User: The target is a glycosyltransferase involved in cell wall biogenesis, from Eubacteriales.

Target sequence: MAKISIIIPVYNVEKYLQQCIDSLLSQTLSDIEIICIDDASQDASGKILNDYAARDDRMKVIHADENMGTLRARIKGITDAAGQYVMFVDSDDYLEVSACEELLKLLTEHPVDVLHFGTVLHANENVSDDLKNWVTNFLTPYEGELEGNLIEKCFVDEKFDFNITNKIWRREVCEEAFANVEQIRLVASEDRYIFSFSCTMQKIIMA

Starting nanobody, numbered sequentially: EVQLVESGGGLVQAGGSLRLSCVASGIDVENNPLAWYRQPPGNERDWVATIGFYLPYYADSVKGRFTVSRDNAKNTLYLQMNSLEPEDTATYYCWDPKRDIWGQGTLVTVSS

The two are predicted to dock like this:
């Protein structure tokens, strides 16, 4: 059984996808599953995904019939995830190959529902190989622990961003947090409020 | 069925170089990412380097000094180790992460 499920929404990213998937399949943690949601790509993305899946059976590819958008692609990935923990990786990004192992070690030592980790932003399109390589070394946890009123810390104090891709989630917490997202869309202002409460209630216990 | 056999270890002076080999059978090195790990005496195994489908990856402690590569015709993974330091002393293992299969290891001793 996989320890970490990695969910990757994919749409027309043939230029970056190889670097992304190569880094995920090269993780030092072997007990992973990689769930790629091909959101009706029109470029070579779908073929690239199929080629990788034929080479490594930890990789699962789901080809959507029509573009559903990043949020719904992620929800589809959550539905199919079986790992103890879930994380999201954008298809134009990549992970340091020790990242999953280090995250699992931290979660074992500090069992929290959501762990926030650091990322490094690429600066420009003229990026040398040396610059790309130093980015892979910057996976640090969010400094400190956040407990209690995560709604206030996220939306009022702006101390805890709601970025999905810089966090690793206990699967059940992630499932519950995203279960109410479709209900939230029915009423715009209430949708944001309900979504925030659902996620915050599941995130209160950060060690 | 799948077997990984390391070789090339030995005794070397600090600042020296060694080239380790991992001969694979039962899998193609071209189509399977493989990794080098090392276990210093009395310590846990540490990741050293991985060759993915297309790109190499290195631990910070060896970056710039070690180079991982493969020879598909010989079905062999290599680890070129330069500028060796006493803390590089360890048994070096080749690992197939997909199948969780390890070689028997080859001992590298770096003396001051």
């Amino acid at each position: 059984m996989a320890k970490i499920s990695i969910i990757i929404p994919v749409y027309n990213v043939e230029k970056y996808l190889q670097q992304c998937i190569d880094s995920l399949l090269s993780q030092t943690l072997s007990d992973i599953e990689i769930i790629c949601i091909d959101d009706a790509s029109q470029d070579a993305s779908g073929k690239i995904l199929n080629d990788y899946a034929a080479r490594d059976d930890r990789m699962k590819v789901i080809h959507a019939d029509e573009n559903m958008g990043t949020l719904r692609a992620r929800i589809k990935g959550i539905t199919d995830a079986a790992g103890q923990y879930v994380m999201f990786v954008d298809s134009d990004d990549y992970l340091e190959v020790s990242a999953c192992e280090e995250l699992l070690k931290l979660l074992t030592e500090h069992p929290v529902d959501v762990l926030h980790f650091g990322t490094v932003l690429h600066a420009n399109e003229n990026v040398s190989d040396d610059l790309k390589n130093w980015v892979t070394n910057f996976l640090t946890p969010y400094e400190g622990e956040l407990e209690g009123n995560l709604i206030e810390k996220c939306f009022v104090d702006e101390k805890f961003d709601f970025n999905i891709t810089n966090k690793i989630w206990r699967r059940e917490v992630c499932e519950e947090a995203f279960a109410n997202v479709e209900q939230i869309r029915l009423v715009a202002s209430e949708d944001r409020y309900i979504f925030s409460f659902s996620c915050t209630m599941q995130k209160i216990i950060m060690a | 069925e799948v077997q990984l056999v390391e070789s090339g270890g030995g005794l070397v002076q600090a600042g020296g170089s060694l080239r380790l080999s991992c001969v694979a059978s039962g899998i193609d090195v071209e189509n399977n990412p493989l990794a080098w790990y090392r276990q210093p005496p009395g310590n846990e195994r540490d990741w050293v380097a991985t060759i993915g489908f297309y790109l190499p990856y290195y631990a910070d402690s060896v970056k710039g000094r070690f180079t991982v590569s493969r020879d598909n015709a010989k079905n062999t993974l290599y680890l070129q180790m330069n500028s060796l330091e006493p803390e590089d002393t360890a048994t070096y293992y080749c690992w197939d992460p997909k199948r969780d299969i390890w070689g028997q290891g080859t001992l590298v001793t770096v003396s001051s």

Model: All structures and binding outcomes here are computed rather than measured.

User: What does G52Y do in the binder's CDR2?

Model: Gly52 grazes the target's Asp22 and Ser26. The swap brings a large predicted loss, leaving no reliable binding pose. There is probably no room for a ring against this helix.

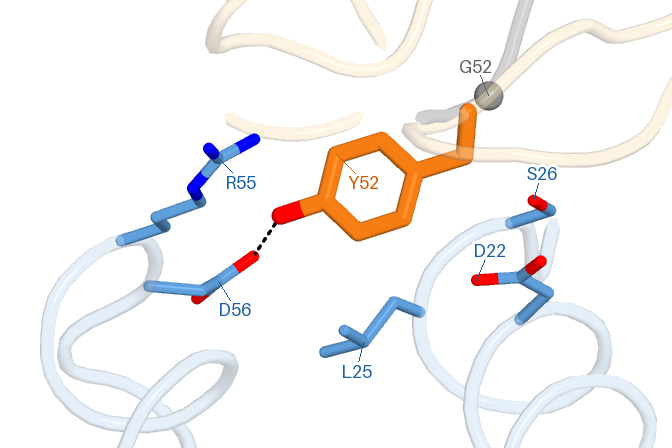
G52Y near target Asp22 and Ser26, with old side chains gray, new ones orange and target residues blue. Here and below, any dashes link polar atoms that lie close in one sampled model; the text follows the consensus of the predictions, so the two can differ.

User: What about G52I with Y57R?

Model: Near Gly52, binder Tyr57 hydrogen-bonds to target Asp22 and rests against Ser23, Ser26 and Val97. Predicted binding is much weaker, with no dependable placement. Crowding at 52, loss of the tyrosine, or both could be responsible.

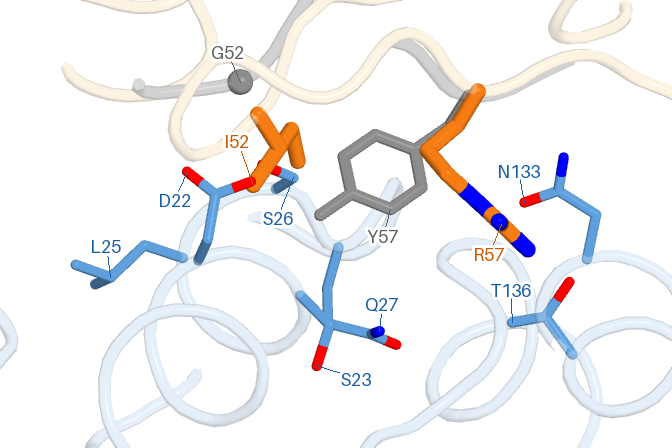
G52I and Y57R overlaid on the parent's pose, near target Asp22, Ser23 and Ser26.

User: And P33I, Y54W and L55N together?

Model: Pro33, in CDR1, brushes target Leu25. Tyr54 lies against target Gln18 and Tyr52 and hydrogen-bonds to Arg55, while the backbones of Tyr54 and Leu55 bond to Asp22. This variant is expected to be a stronger binder and becomes the parent sequence.

Ile33 now meets target Asp22 and Leu25, Trp54 covers Gln18, Asp51 and Tyr52, and Asn55 hydrogen-bonds to Gln18. Elsewhere, binder Tyr57, Trp95 and Pro97 pick up Gln19, Gln27 and Ser26, respectively, while Trp47 leaves Thr28 and Phe53 leaves Leu25. Broader nonpolar contact may outweigh the lost hydrogen bonds, including those from the backbone at 53–55, but no single swap can take the credit.

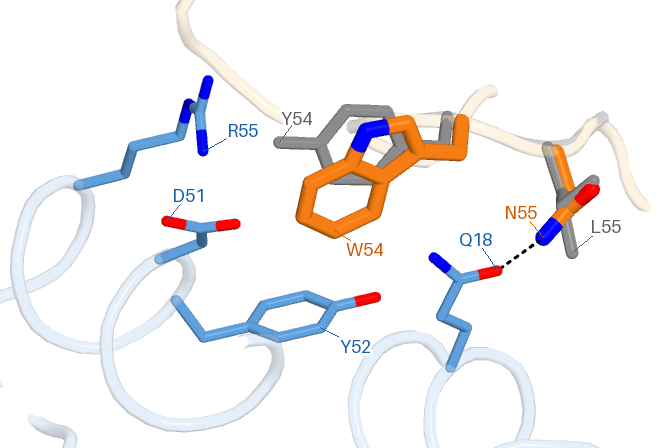
Y54W and L55N near target Gln18, Asp51 and Tyr52, with the old binder overlaid on the new pose.

User: How does F53D with Y57K fare?

Model: Phe53 sits against target Tyr52 and Arg55, and Tyr57 touches Gln19 and hydrogen-bonds to Asp22. The pair is expected to hurt badly, and no convincing complex emerges. Although the new charges look complementary to Arg55 and Asp22, they probably cannot replace the packing of the rings.

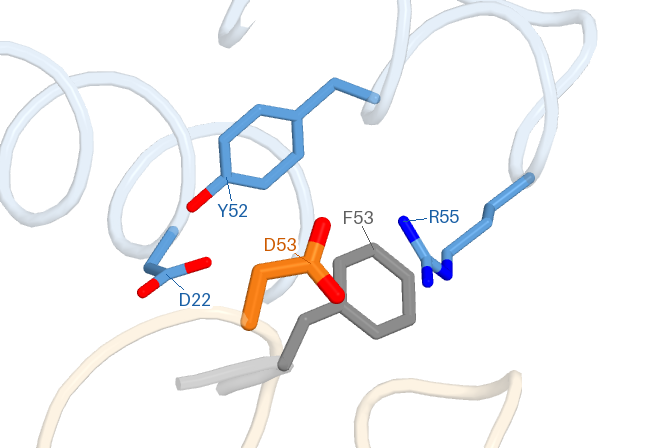
F53D overlaid on the parent's pose, near target Asp22, Tyr52 and Arg55.

User: What if Y57L is the only swap?

Model: It removes the same contacts with target Gln19 and Asp22, and is predicted to impair binding severely. The binder's position becomes uncertain. Leucine is shorter and has no hydroxyl, suggesting that tyrosine's reach and hydrogen bond matter here.

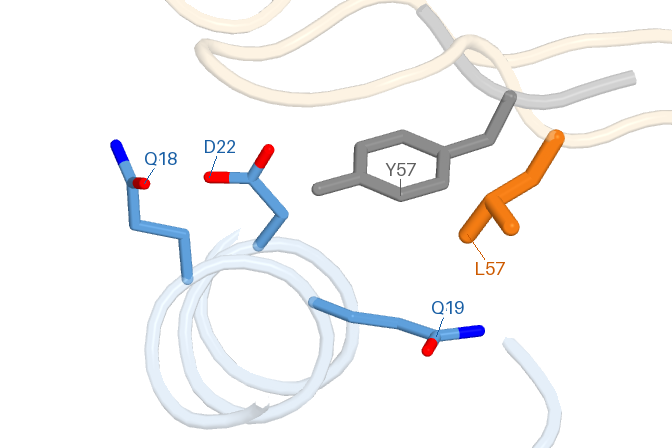
Y57L near target Gln18, Gln19 and Asp22.

User: What happens with N32S and K98S?

Model: Asn32 has no lasting target contact, while Lys98, in CDR3, leans on target Asp56 and Arg58. The result is a predicted loss. Ser32 also makes no lasting contact, and Ser98 only skims those neighbors. Lost reach at 98 is a plausible cause, though the swap at 32 may contribute.

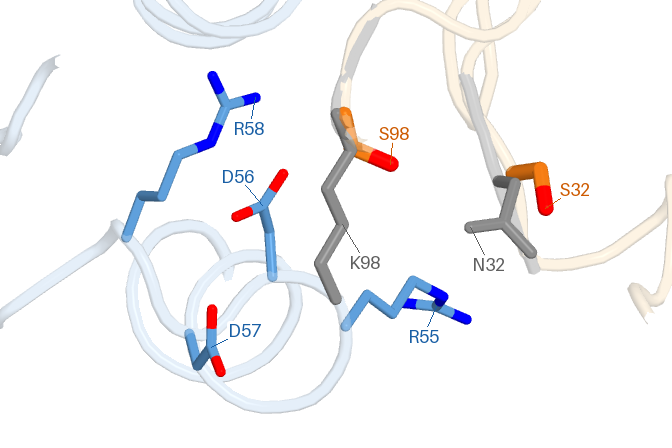
K98S and N32S, with target Arg55, Asp56, Asp57 and Arg58.

User: And N55D with D100M?

Model: Asn55 hydrogen-bonds to target Gln18, and Asp100 makes glancing contact with Ser30. The variant is expected to be a far weaker binder and has no settled pose. Aspartate loses the amide's hydrogen-bond donor and adds negative charge near target Asp22, which may be unfavorable, but Met100's share is unknown.

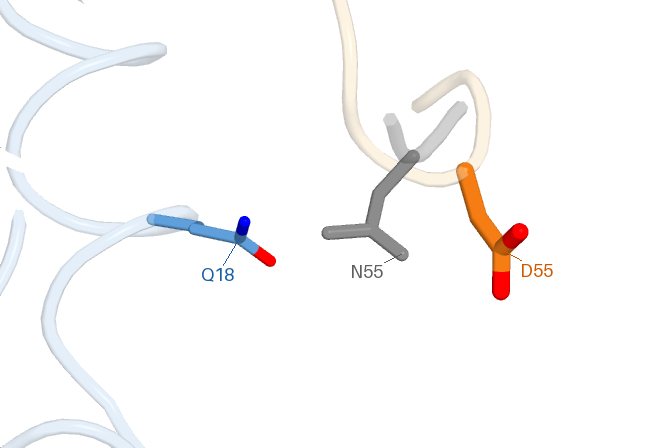
N55D beside target Gln18.

User: What about F53L and K98R?

Model: Phe53 contacts target Tyr52 and Arg55, and Lys98 contacts Asp56 and Arg58. Together the swaps are predicted to improve binding, so both enter the parent sequence.

Leu53 keeps the ring's partners and restores a backbone hydrogen bond to target Asp22. Arg98 lies against Asp56 and bonds to the backbone of Arg55, which also gains a hydrogen bond from binder Asn31. These added bonds may explain the result, though the swaps cannot be separated.

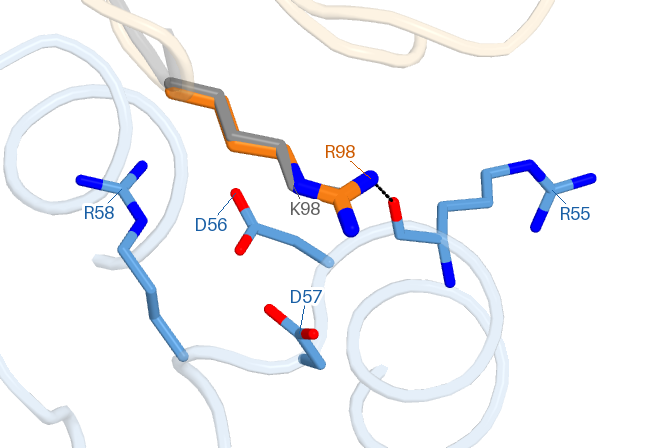
K98R near target Arg55, Asp56 and Arg58.

User: How do I33P, P97L and R98S fare together?

Model: Ile33 touches target Asp22 and Leu25, Pro97 touches Ser26, and Arg98 engages Arg55 and Asp56. A large predicted loss follows, with no trustworthy pose. Shrinking 33 and 98 probably gives up contact, while replacing Pro97 may loosen CDR3.

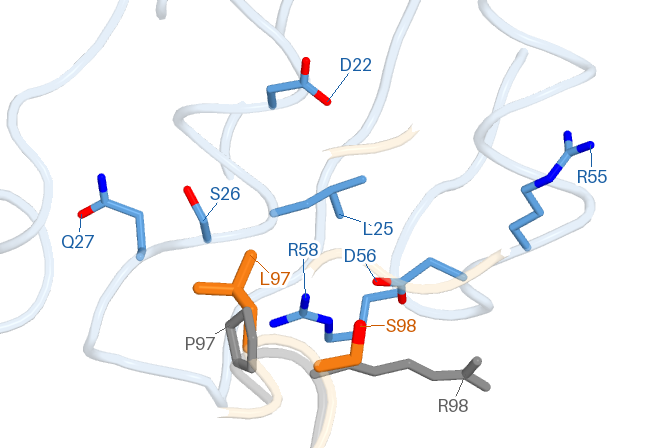
P97L and R98S overlaid on the parent's pose, near target Ser26, Arg55 and Asp56.

User: What does L53R do alone?

Model: Leu53 nestles against target Tyr52 and Arg55, its backbone bonded to Asp22. Predicted binding is far weaker, and the binder cannot be placed reliably. A positive charge beside target Arg55, in a spot suited to nonpolar packing, is the likely problem.

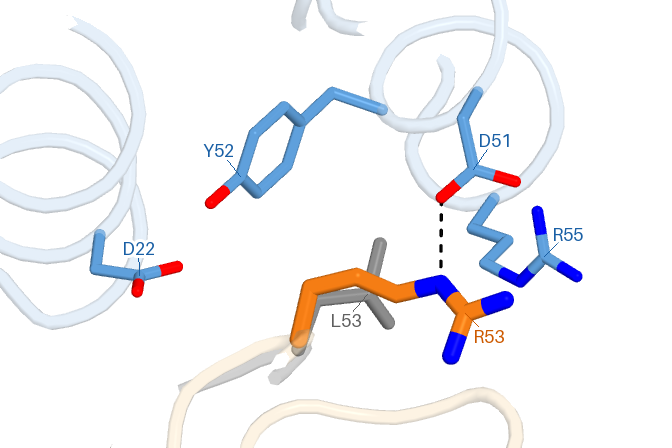
L53R near target Asp22, Tyr52 and Arg55.

User: And G52D with P97R?

Model: Gly52 lightly touches target Asp22, and Pro97 rests on Ser26. These swaps are expected to hurt greatly, leaving the complex ill-defined. Aspartate may crowd and repel Asp22, and arginine may not fit the proline's space. Either could suffice.

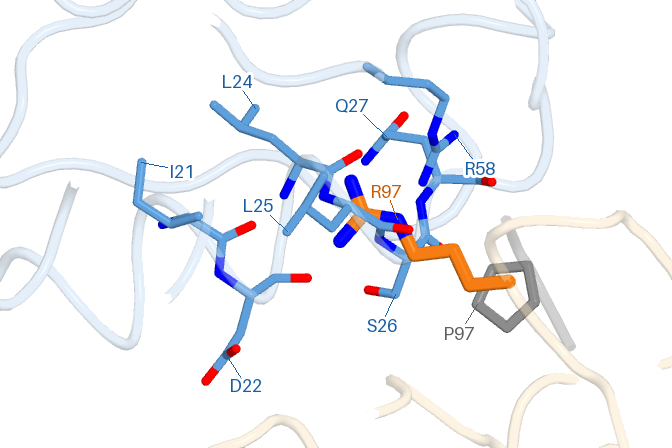
P97R overlaid on the parent's pose, near target Leu25, Ser26 and Gln27.

User: What about R98H?

Model: Arg98 bonds to the backbone of target Arg55 and lies against Asp56. The swap gives a predicted gain and joins the parent sequence. His98 hydrogen-bonds to target Asp56 and Asp57 and packs against Asp56 and Arg58. Its compact polar ring seems to fit this loop more closely and, being mostly uncharged, may sit more comfortably beside Arg58.

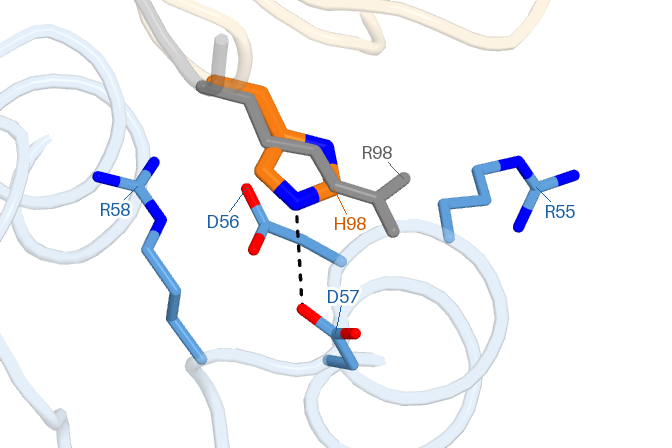
R98H near target Asp56, Asp57 and Arg58.

User: How about W95Q?

Model: Trp95, in CDR3, lies against target Gln27 and Thr28. Predicted binding is essentially unchanged, and the parent sequence keeps tryptophan. Gln95 only brushes Thr28, so the ring's contacts apparently contribute little.

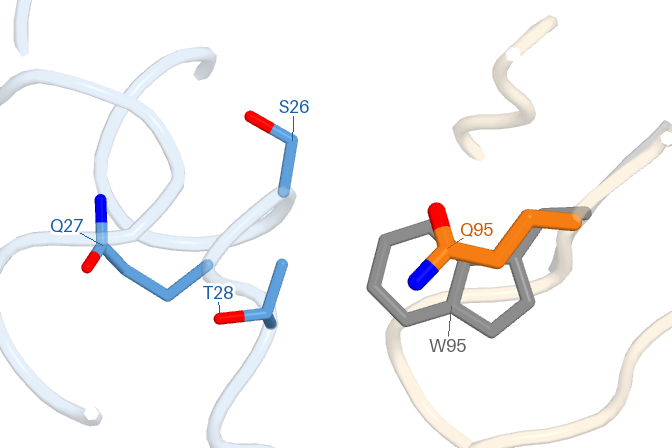
W95Q near target Gln27 and Thr28.

User: What do L53P and Y57W do?

Model: Leu53 packs against target Tyr52 and Arg55, Tyr57 meets Gln19, and both hydrogen-bond to Asp22. The pair is predicted to impair binding sharply, with no credible pose. Proline lacks a backbone NH and tryptophan lacks the hydroxyl, so both bonds to Asp22 may be lost.

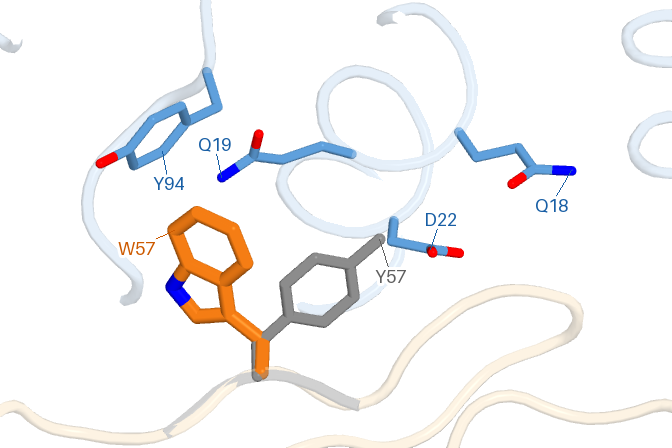
Y57W overlaid on the parent's pose, near target Gln18, Gln19 and Asp22.

User: And L53M, W54H and N55Q?

Model: Leu53 engages target Asp22, Tyr52 and Arg55, Trp54 covers Gln18, Asp51 and Tyr52, and Asn55 bonds to Gln18. The variant is expected to be a much weaker binder, its placement unresolved. Histidine offers less surface than tryptophan, but the contacts do not identify which swap is responsible.

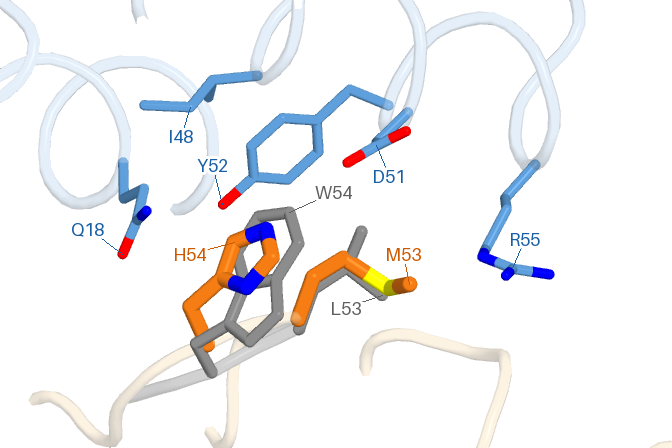
L53M and W54H near target Gln18, Tyr52 and Arg55.

User: Which design is best overall, and what does this target want?

Model: The best carries P33I, F53L, Y54W, L55N and K98H, the last by way of arginine. Its predicted binding is far stronger than the starting nanobody's, and its interface is modelled with confidence.

Final sequence: EVQLVESGGGLVQAGGSLRLSCVASGIDVENNILAWYRQPPGNERDWVATIGLWNPYYADSVKGRFTVSRDNAKNTLYLQMNSLEPEDTATYYCWDPHRDIWGQGTLVTVSS

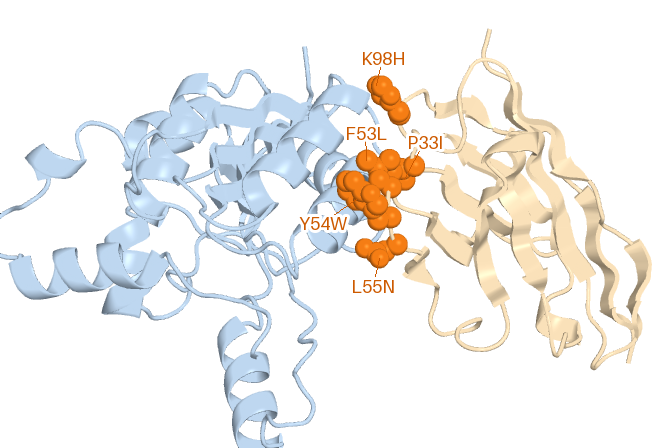
The whole final complex, with the target pale blue, the binder pale orange and side chains that differ from the start as orange spheres.

The predictions favor a close fit of CDR2 against the target helices bearing Asp22 and Tyr52. That means glycine at binder position 52, a nonpolar residue such as leucine at 53 with its backbone free to bond to Asp22, and Tyr57 bonding to that same aspartate. In CDR3, they favor histidine at 98, facing the target's Asp56–Arg58 loop.

With evidence only from combined swaps, they also favor isoleucine at 33 against target Leu25, a broad ring at 54 against Tyr52, asparagine at 55 for Gln18, and proline at 97 against Ser26. Binder Asn31 adds a bond to target Arg55, while position 95 tolerates glutamine.

They argue against bulk at binder position 52, charge at 53, replacing Tyr57 and, less certainly, shortening 98 to serine.